# Mutating a nanobody against an archaeal aspartate carbamoyltransferase regulatory chain

Our target was the aspartate carbamoyltransferase regulatory chain from Archaea.

Target sequence: MGAEKIRIVKIHDGTVIDHIRAGKALEVLKILGITGEDGNIVTLAMNITSSKIGKKDIVKVEHRFLEVEEVARIALVAPEATINLIEDFKLIKKTRVELPETITDIFRCPNQRCVTNKEREPIHSKYEVVSHTPVKLKCLYCWTIVEEQDIISQFTS

Starting nanobody, numbered sequentially along the chain: QLQLQESGPGLVKPSETLSLTCTVSGGSKSISGYTWSWIRQPPGKGLEWIGHIYGFLLIAYNPSLENRVTISVDTSKNQFSLKLSSVTAADTAVYYCARTSSFSRSGLKIEYRGQGTLVTVSS

Here is the predicted structure of the unmutated complex.
């Protein structure tokens, strides 16, 4: 039989992260620091059919609005994702990732000795995108390879 | 001392692509550390947010325009650009580039804005 679509309850205010590659929703929650103890209603739908990417996960967090840095980090581990800001049941802003050849100032280089991590007079971090699926970055100052695990570990304990 | 300057053709034919570039100068910080927006004001109307970019990788668009808008950045030139495809007379407006607030629950907050450039869509 053809693909079935799951209807997810419409939210009044908050963030809907759609087109997460199936199996990645939990990593997205980890980056956001969402544990279920914050009082926000969180809805997860996993392994549902997507015309865009085949199978997807969806995360809805009511009354949670993301900082741009948080969105950027999610985008690097879920590069097909669409991040939707909802206010008063209306889509106000739709954000998607467009990976350039280089990325600047998104997160810290995992090499603690990198010149971009100096407390005094830090040089802005800069990375070459060397793989899109999965996303892999090369620091242009110290050549450290940054992988999905390095990105996730900056935002999880 | 931050300055923003729009550049591009002032006349565009219907169905073609409007293309504008914003050059950022006078600031001490990297262009990638802020949110950069395109906004427009059609004749006799209020400001309309077109879209913005952060970190060279996050692009957000006004949902009413999303299928026609492309925003990009050239860090070597301290520039960000707008392409609006399939234009009609309704796209005639003064176009501004701006540094604006990042992800906000409400409203467009303009921190710095260029002088604006009139783009007319006409045969």

All the structures and binding effects I describe came from computational prediction, and none was measured in a laboratory.

## 1. Y61W

Let's begin in the binder's CDR2, where Tyr61 rested against the target's Arg96. Mutating it to tryptophan was predicted to be strongly beneficial, and this design became the running best.

Trp61 lay across target residues Lys94, Thr95 and Arg96, with a backbone hydrogen bond to Lys94. The binder's Pro63 also reached Lys94, although its Arg105 lost a salt bridge to target Asp13. The larger ring probably helped seat CDR2 along this strand.

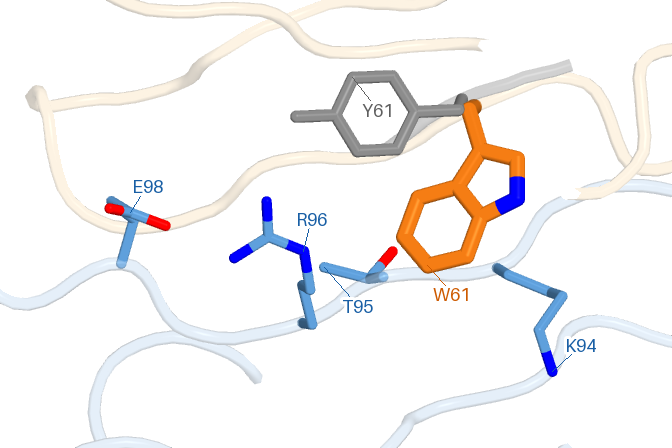
Y61W, with the old side chain gray, the new one orange, and target Lys94, Thr95, Arg96 and Glu98 blue. The close-ups each come from a single predicted structure, whose polar contacts are dashed; some don't hold up in repeat predictions, and the text doesn't count them.

## 2. R105D

In CDR3, Arg105 leaned on the target's Phe65, and this step reversed its charge. Predicted affinity fell sharply. Aspartate still touched Phe65, but sat near the target's Glu87, so repulsion between two acids was the likely cause.

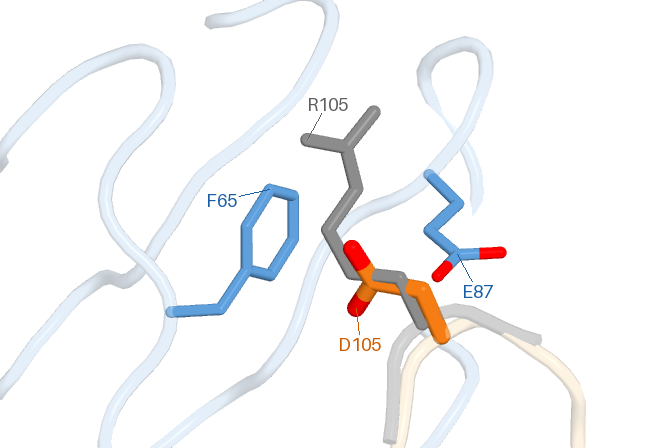
R105D beside target Phe65 and Glu87.

## 3. G33N/W61Y

Next, CDR1's Gly33, which had no steady partner, became asparagine, while Trp61, lying along target residues 94 to 96, reverted to tyrosine. The result was expected to be a much weaker binder than the running best.

Asn33 only grazed target Asp105, and Tyr61 held on to Arg96 alone. New salt bridges elsewhere did not compensate. Given step 1, losing the tryptophan could explain the drop.

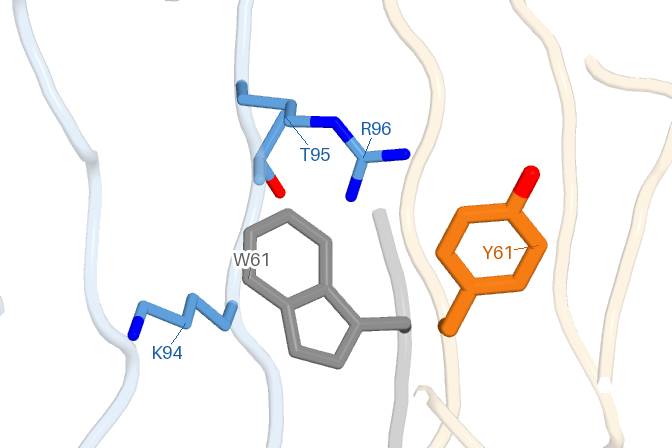
W61Y with target Lys94, Thr95 and Arg96.

## 4. Y54I

The binder's Tyr54 sat against Val68 in a target helix. Exchanging it for isoleucine was predicted to be very harmful. The nanobody could no longer be placed reliably, so I can only suggest that a shorter, branched side chain was a poor substitute for the flat ring.

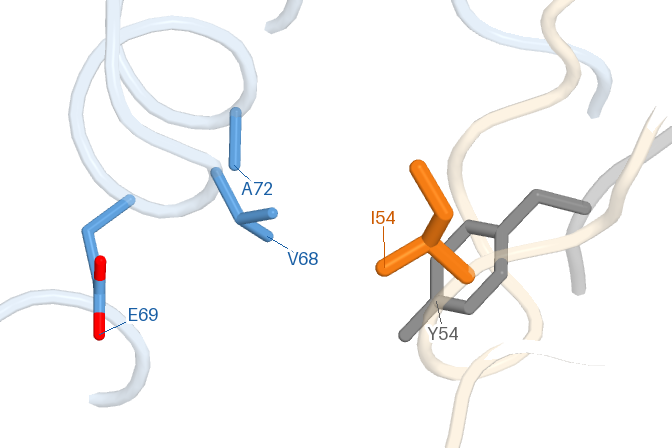
Y54I near target Val68, Glu69 and Ala72.

## 5. L57I/I59N

The binder's Leu57 nestled among target Leu76, Val97, Leu99 and Ile106, while its Ile59 touched Glu98. Their backbones bonded to target Glu98 and Arg96, respectively. Mutating them to isoleucine and asparagine was predicted to be highly deleterious.

Both backbone bonds survived, and Asn59 hydrogen-bonded to Glu98, but the Ile57 side chain met only target Ile103 and Ile106. Poorer hydrophobic packing may have been responsible, at either position or both.

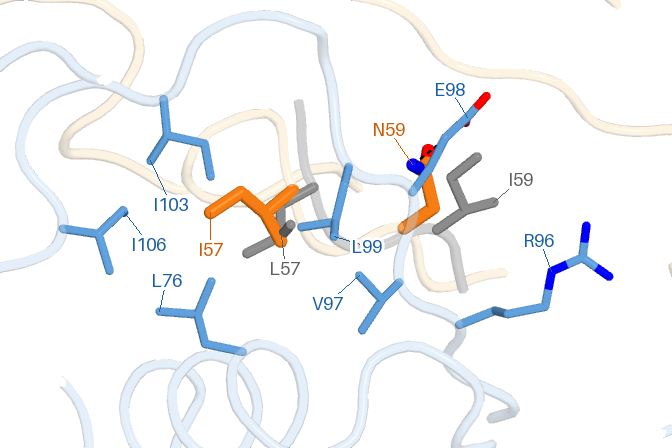
L57I/I59N among target Leu76, Arg96, Val97, Glu98, Leu99, Ile103 and Ile106.

## 6. I59T

What about changing Ile59 alone, where it lay against the target's Glu98? With threonine there, predicted affinity fell. The backbone bond to target Arg96 remained and the binder's Leu57 picked up Ala75, but the Glu98 contact disappeared. Threonine, similarly branched but smaller and more polar, probably could not cover the glutamate's carbon chain.

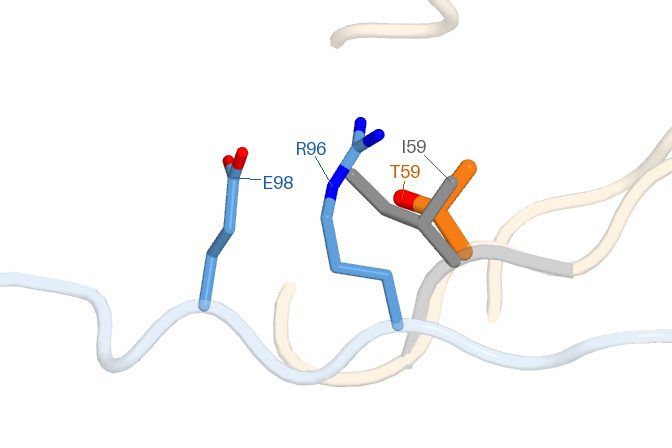
I59T beside target Arg96 and Glu98.

## 7. I59T/R105S

This step paired that threonine with serine at 105, replacing side chains that touched target Glu98 and Phe65. The pair was predicted to be deleterious.

Thr59 again kept just its backbone bond, and Ser105 merely brushed target Glu87. The setback resembled that of I59T alone, hinting that a neutral residue at 105 was easier to accommodate than an acid.

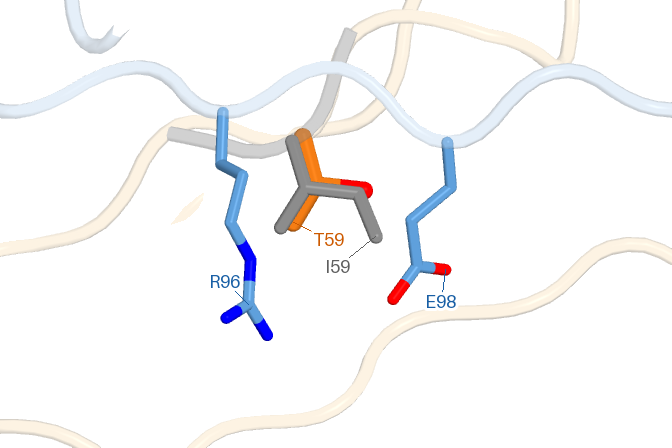
I59T with target Arg96 and Glu98.

## 8. W61Y/E111D

Here Trp61, spanning target residues 94 to 96, became tyrosine, and CDR3's Glu111, with no lasting target contact, became aspartate. Predicted affinity dropped steeply.

Asp111 found no partner either. Tyr61 kept the backbone bond to Lys94 this time, yet packed only against Arg96, and the binder's Pro63 let go of Lys94. That suggested tryptophan's value lay in its broad surface, beyond the hydrogen bond.

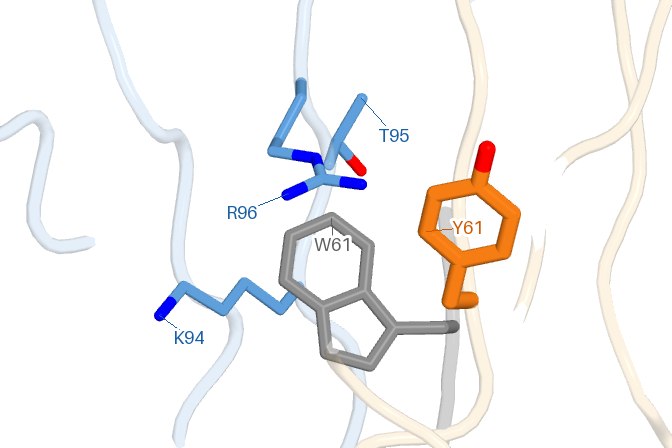
W61Y against target Lys94, Thr95 and Arg96.

## 9. F56W/L57N

The binder's Phe56 skimmed target Glu98 and Pro100, while its neighbor Leu57 occupied the hydrophobic patch around Leu76. With tryptophan and asparagine in their places, the design was expected to be a far weaker binder.

Trp56 settled on Pro100. Asn57 hydrogen-bonded to the Glu98 backbone but abandoned the patch, and the binder's Ile59 lost its Glu98 contact. Putting a polar amide at a greasy site seemed the likelier culprit, though neither mutation was tried alone.

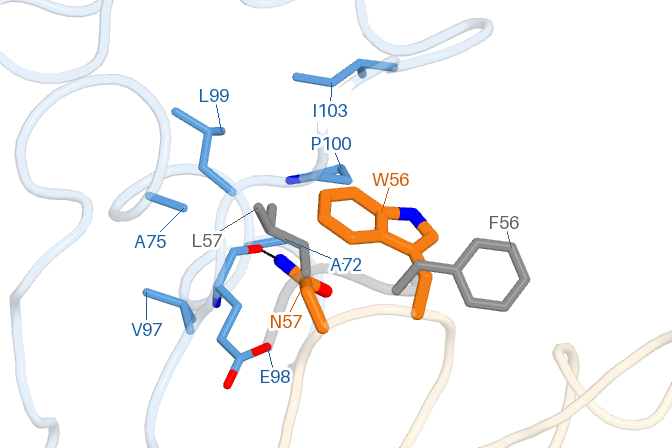
F56W/L57N with target Ala72, Ala75, Val97, Glu98, Leu99, Pro100 and Ile103.

## 10. A60R

Now consider the binder's Ala60, which touched target Lys93 and Thr95. Arginine here was predicted to be severely deleterious. No dependable binding arrangement emerged, but a long, positive side chain might have both crowded the strand and repelled Lys93.

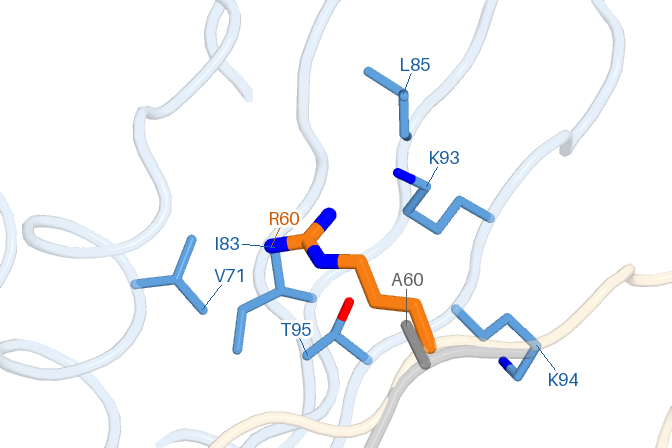
A60R laid onto the earlier design's pose, with target Val71, Ile83, Leu85, Lys93, Lys94 and Thr95.

## 11. A60I

The same alanine, against target Lys93 and Thr95, next became isoleucine. Predicted affinity plunged, and again the binder's position was uncertain. Since this side chain carried no charge, lack of room was the simplest explanation covering both mutations.

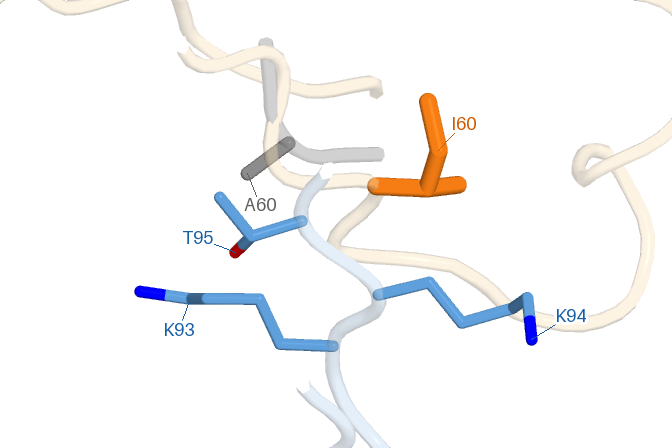
A60I laid onto the earlier design's pose, with target Lys93, Lys94 and Thr95.

## 12. Y54F/A60L

Tyr54, on the target's Val68, became phenylalanine, while Ala60, on its Lys93 and Thr95, became leucine. Together they were predicted to be very harmful. There were no trustworthy contacts to inspect. Crowding at 60 would fit the previous two steps, leaving the importance of the tyrosine hydroxyl unknown.

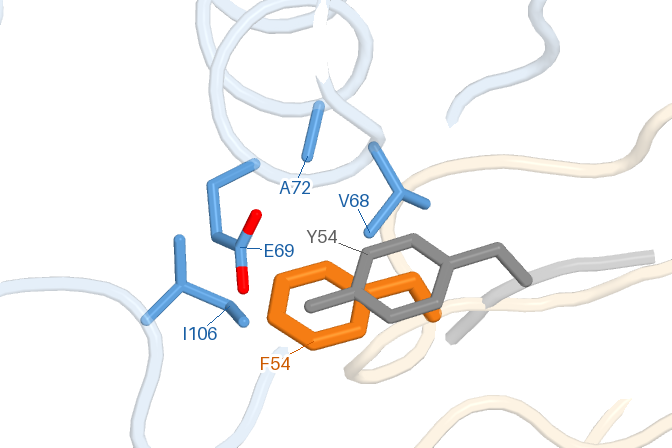
Y54F near target Val68, Glu69, Ala72 and Ile106.

## 13. S102T/R105D

Back in CDR3, Ser102 lightly touched target Val68, and Arg105 rested on Phe65. Substituting threonine and aspartate gave what was expected to be a much weaker binder, with no well-defined placement. R105D had done comparable damage alone, so we learned little about the threonine.

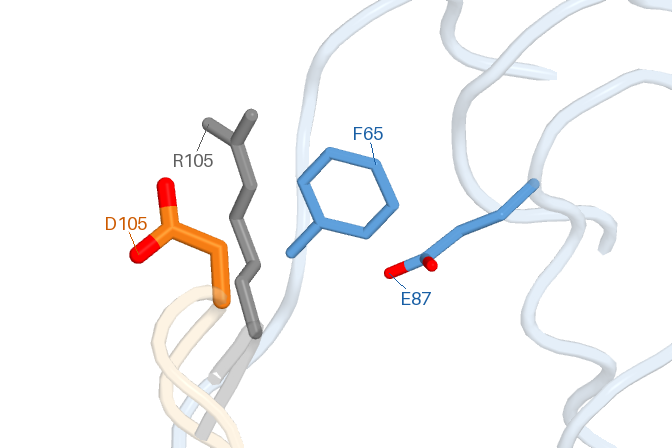
R105D with target Phe65 and Glu87.

## 14. H52W/A60I

The binder's His52 and Ala60 both met target Lys93, with the alanine also touching Thr95. When they became tryptophan and isoleucine, predicted affinity fell a long way. The complex was too uncertain to interpret, and A60I could have accounted for the loss whatever the tryptophan did.

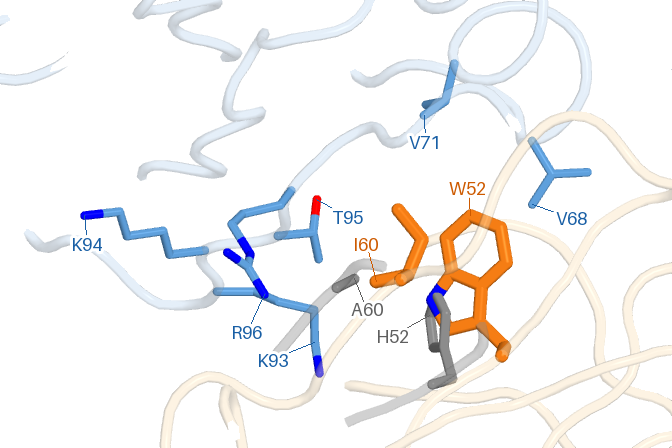
H52W/A60I among target Val68, Val71, Lys93, Lys94, Thr95 and Arg96.

## 15. Y54F/W61Y

Two binder rings changed here: Tyr54, against target Val68, to phenylalanine, and Trp61, along target residues 94 to 96, to tyrosine. The combination was predicted to be strongly deleterious and yielded no convincing fit. Giving up Trp61 was a plausible cause, so Y54F again could not be judged separately.

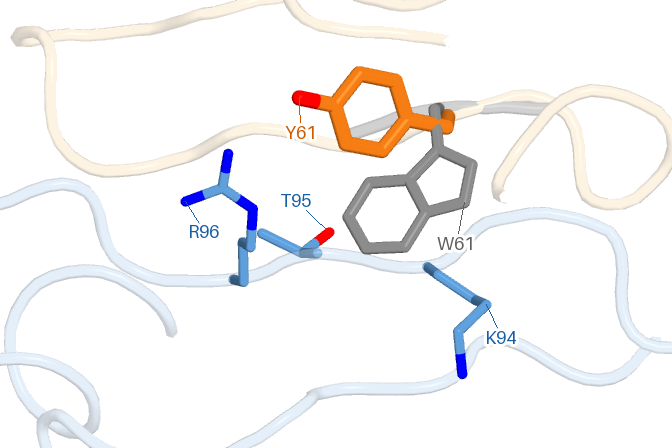
W61Y laid onto the earlier design's pose, with target Lys94, Thr95 and Arg96.

## 16. G55S/S104P

Neither Gly55 in CDR2 nor Ser104 in CDR3 touched the target consistently. Mutating them to serine and proline was predicted to be helpful, and both joined Trp61 in the running best.

Ser55 just grazed target Ile106, while Pro104 packed against Lys93. The binder's Ser102 gained a backbone hydrogen bond to that lysine and firmer contact with target Val68. Both mutations may have stiffened their loops usefully, but I cannot divide the credit.

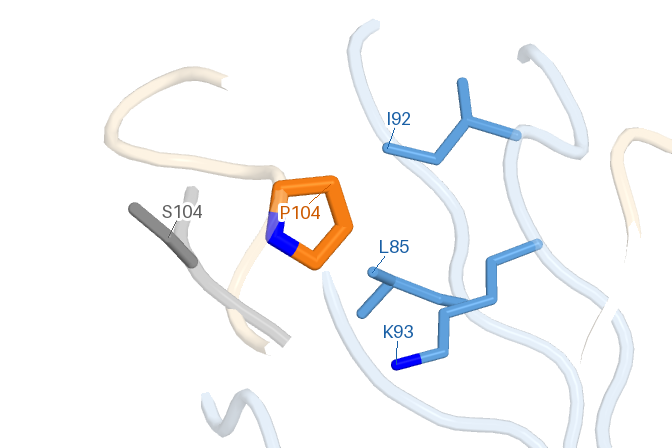
S104P beside target Leu85, Ile92 and Lys93.

## 17. P104W

That proline, resting on the target's Lys93, then became tryptophan. The mutation was predicted to be very harmful, so Pro104 stayed.

Trp104 reached widely, touching target Leu66, Glu67, Val68, Val71, Leu85, Lys93 and Thr95, and the binder's Phe103 gained a backbone bond to Lys93. Its Ser102, however, lost both Val68 and Lys93. The contacts alone did not explain the drop; perhaps fitting the large ring strained CDR3.

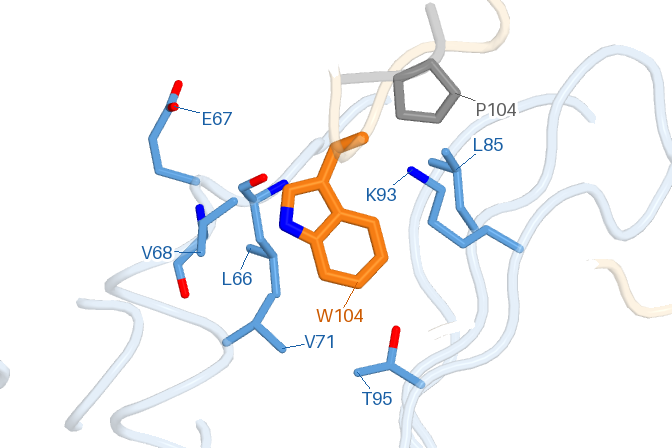
P104W, with the old binder laid onto the new pose, among target Leu66, Glu67, Val68, Val71, Leu85, Lys93 and Thr95.

## What the predictions favored

The best design overall carried G55S/Y61W/S104P: QLQLQESGPGLVKPSETLSLTCTVSGGSKSISGYTWSWIRQPPGKGLEWIGHIYSFLLIAWNPSLENRVTISVDTSKNQFSLKLSSVTAADTAVYYCARTSSFPRSGLKIEYRGQGTLVTVSS

It was expected to be a far stronger binder than the starting nanobody, although its interface was modeled with only moderate confidence.

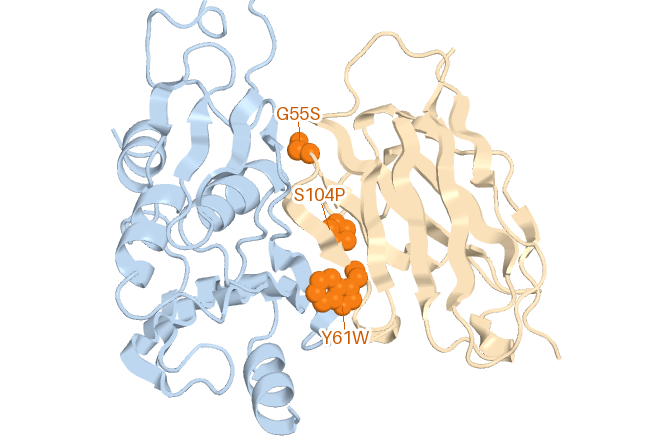
The final complex, with the target pale blue, the binder pale orange, and the G55S/Y61W/S104P side chains as orange spheres.

So what did this target want? The predictions favored a CDR2 whose backbone, at positions 57, 59 and 61, paired with target Glu98, Arg96 and Lys94. Along that stretch they preferred leucine at 57 for the hydrophobic patch, nonpolar isoleucine at 59, a small alanine at 60 and a broad tryptophan at 61.

Around this core, the favored binder kept Tyr54 on target Val68, Leu58 against the same helix, and framework residues Trp49 and Pro63 on the strand bearing Lys93. It also combined Ser55 with Pro104, and retained a positive Arg105, which bridged to target Asp13 and Glu87.

The predictions argued against extra bulk at binder position 60, tryptophan at 104, an acid at 105, isoleucine at 54, a smaller ring at 61, and polar residues at 59 or, less certainly, 57.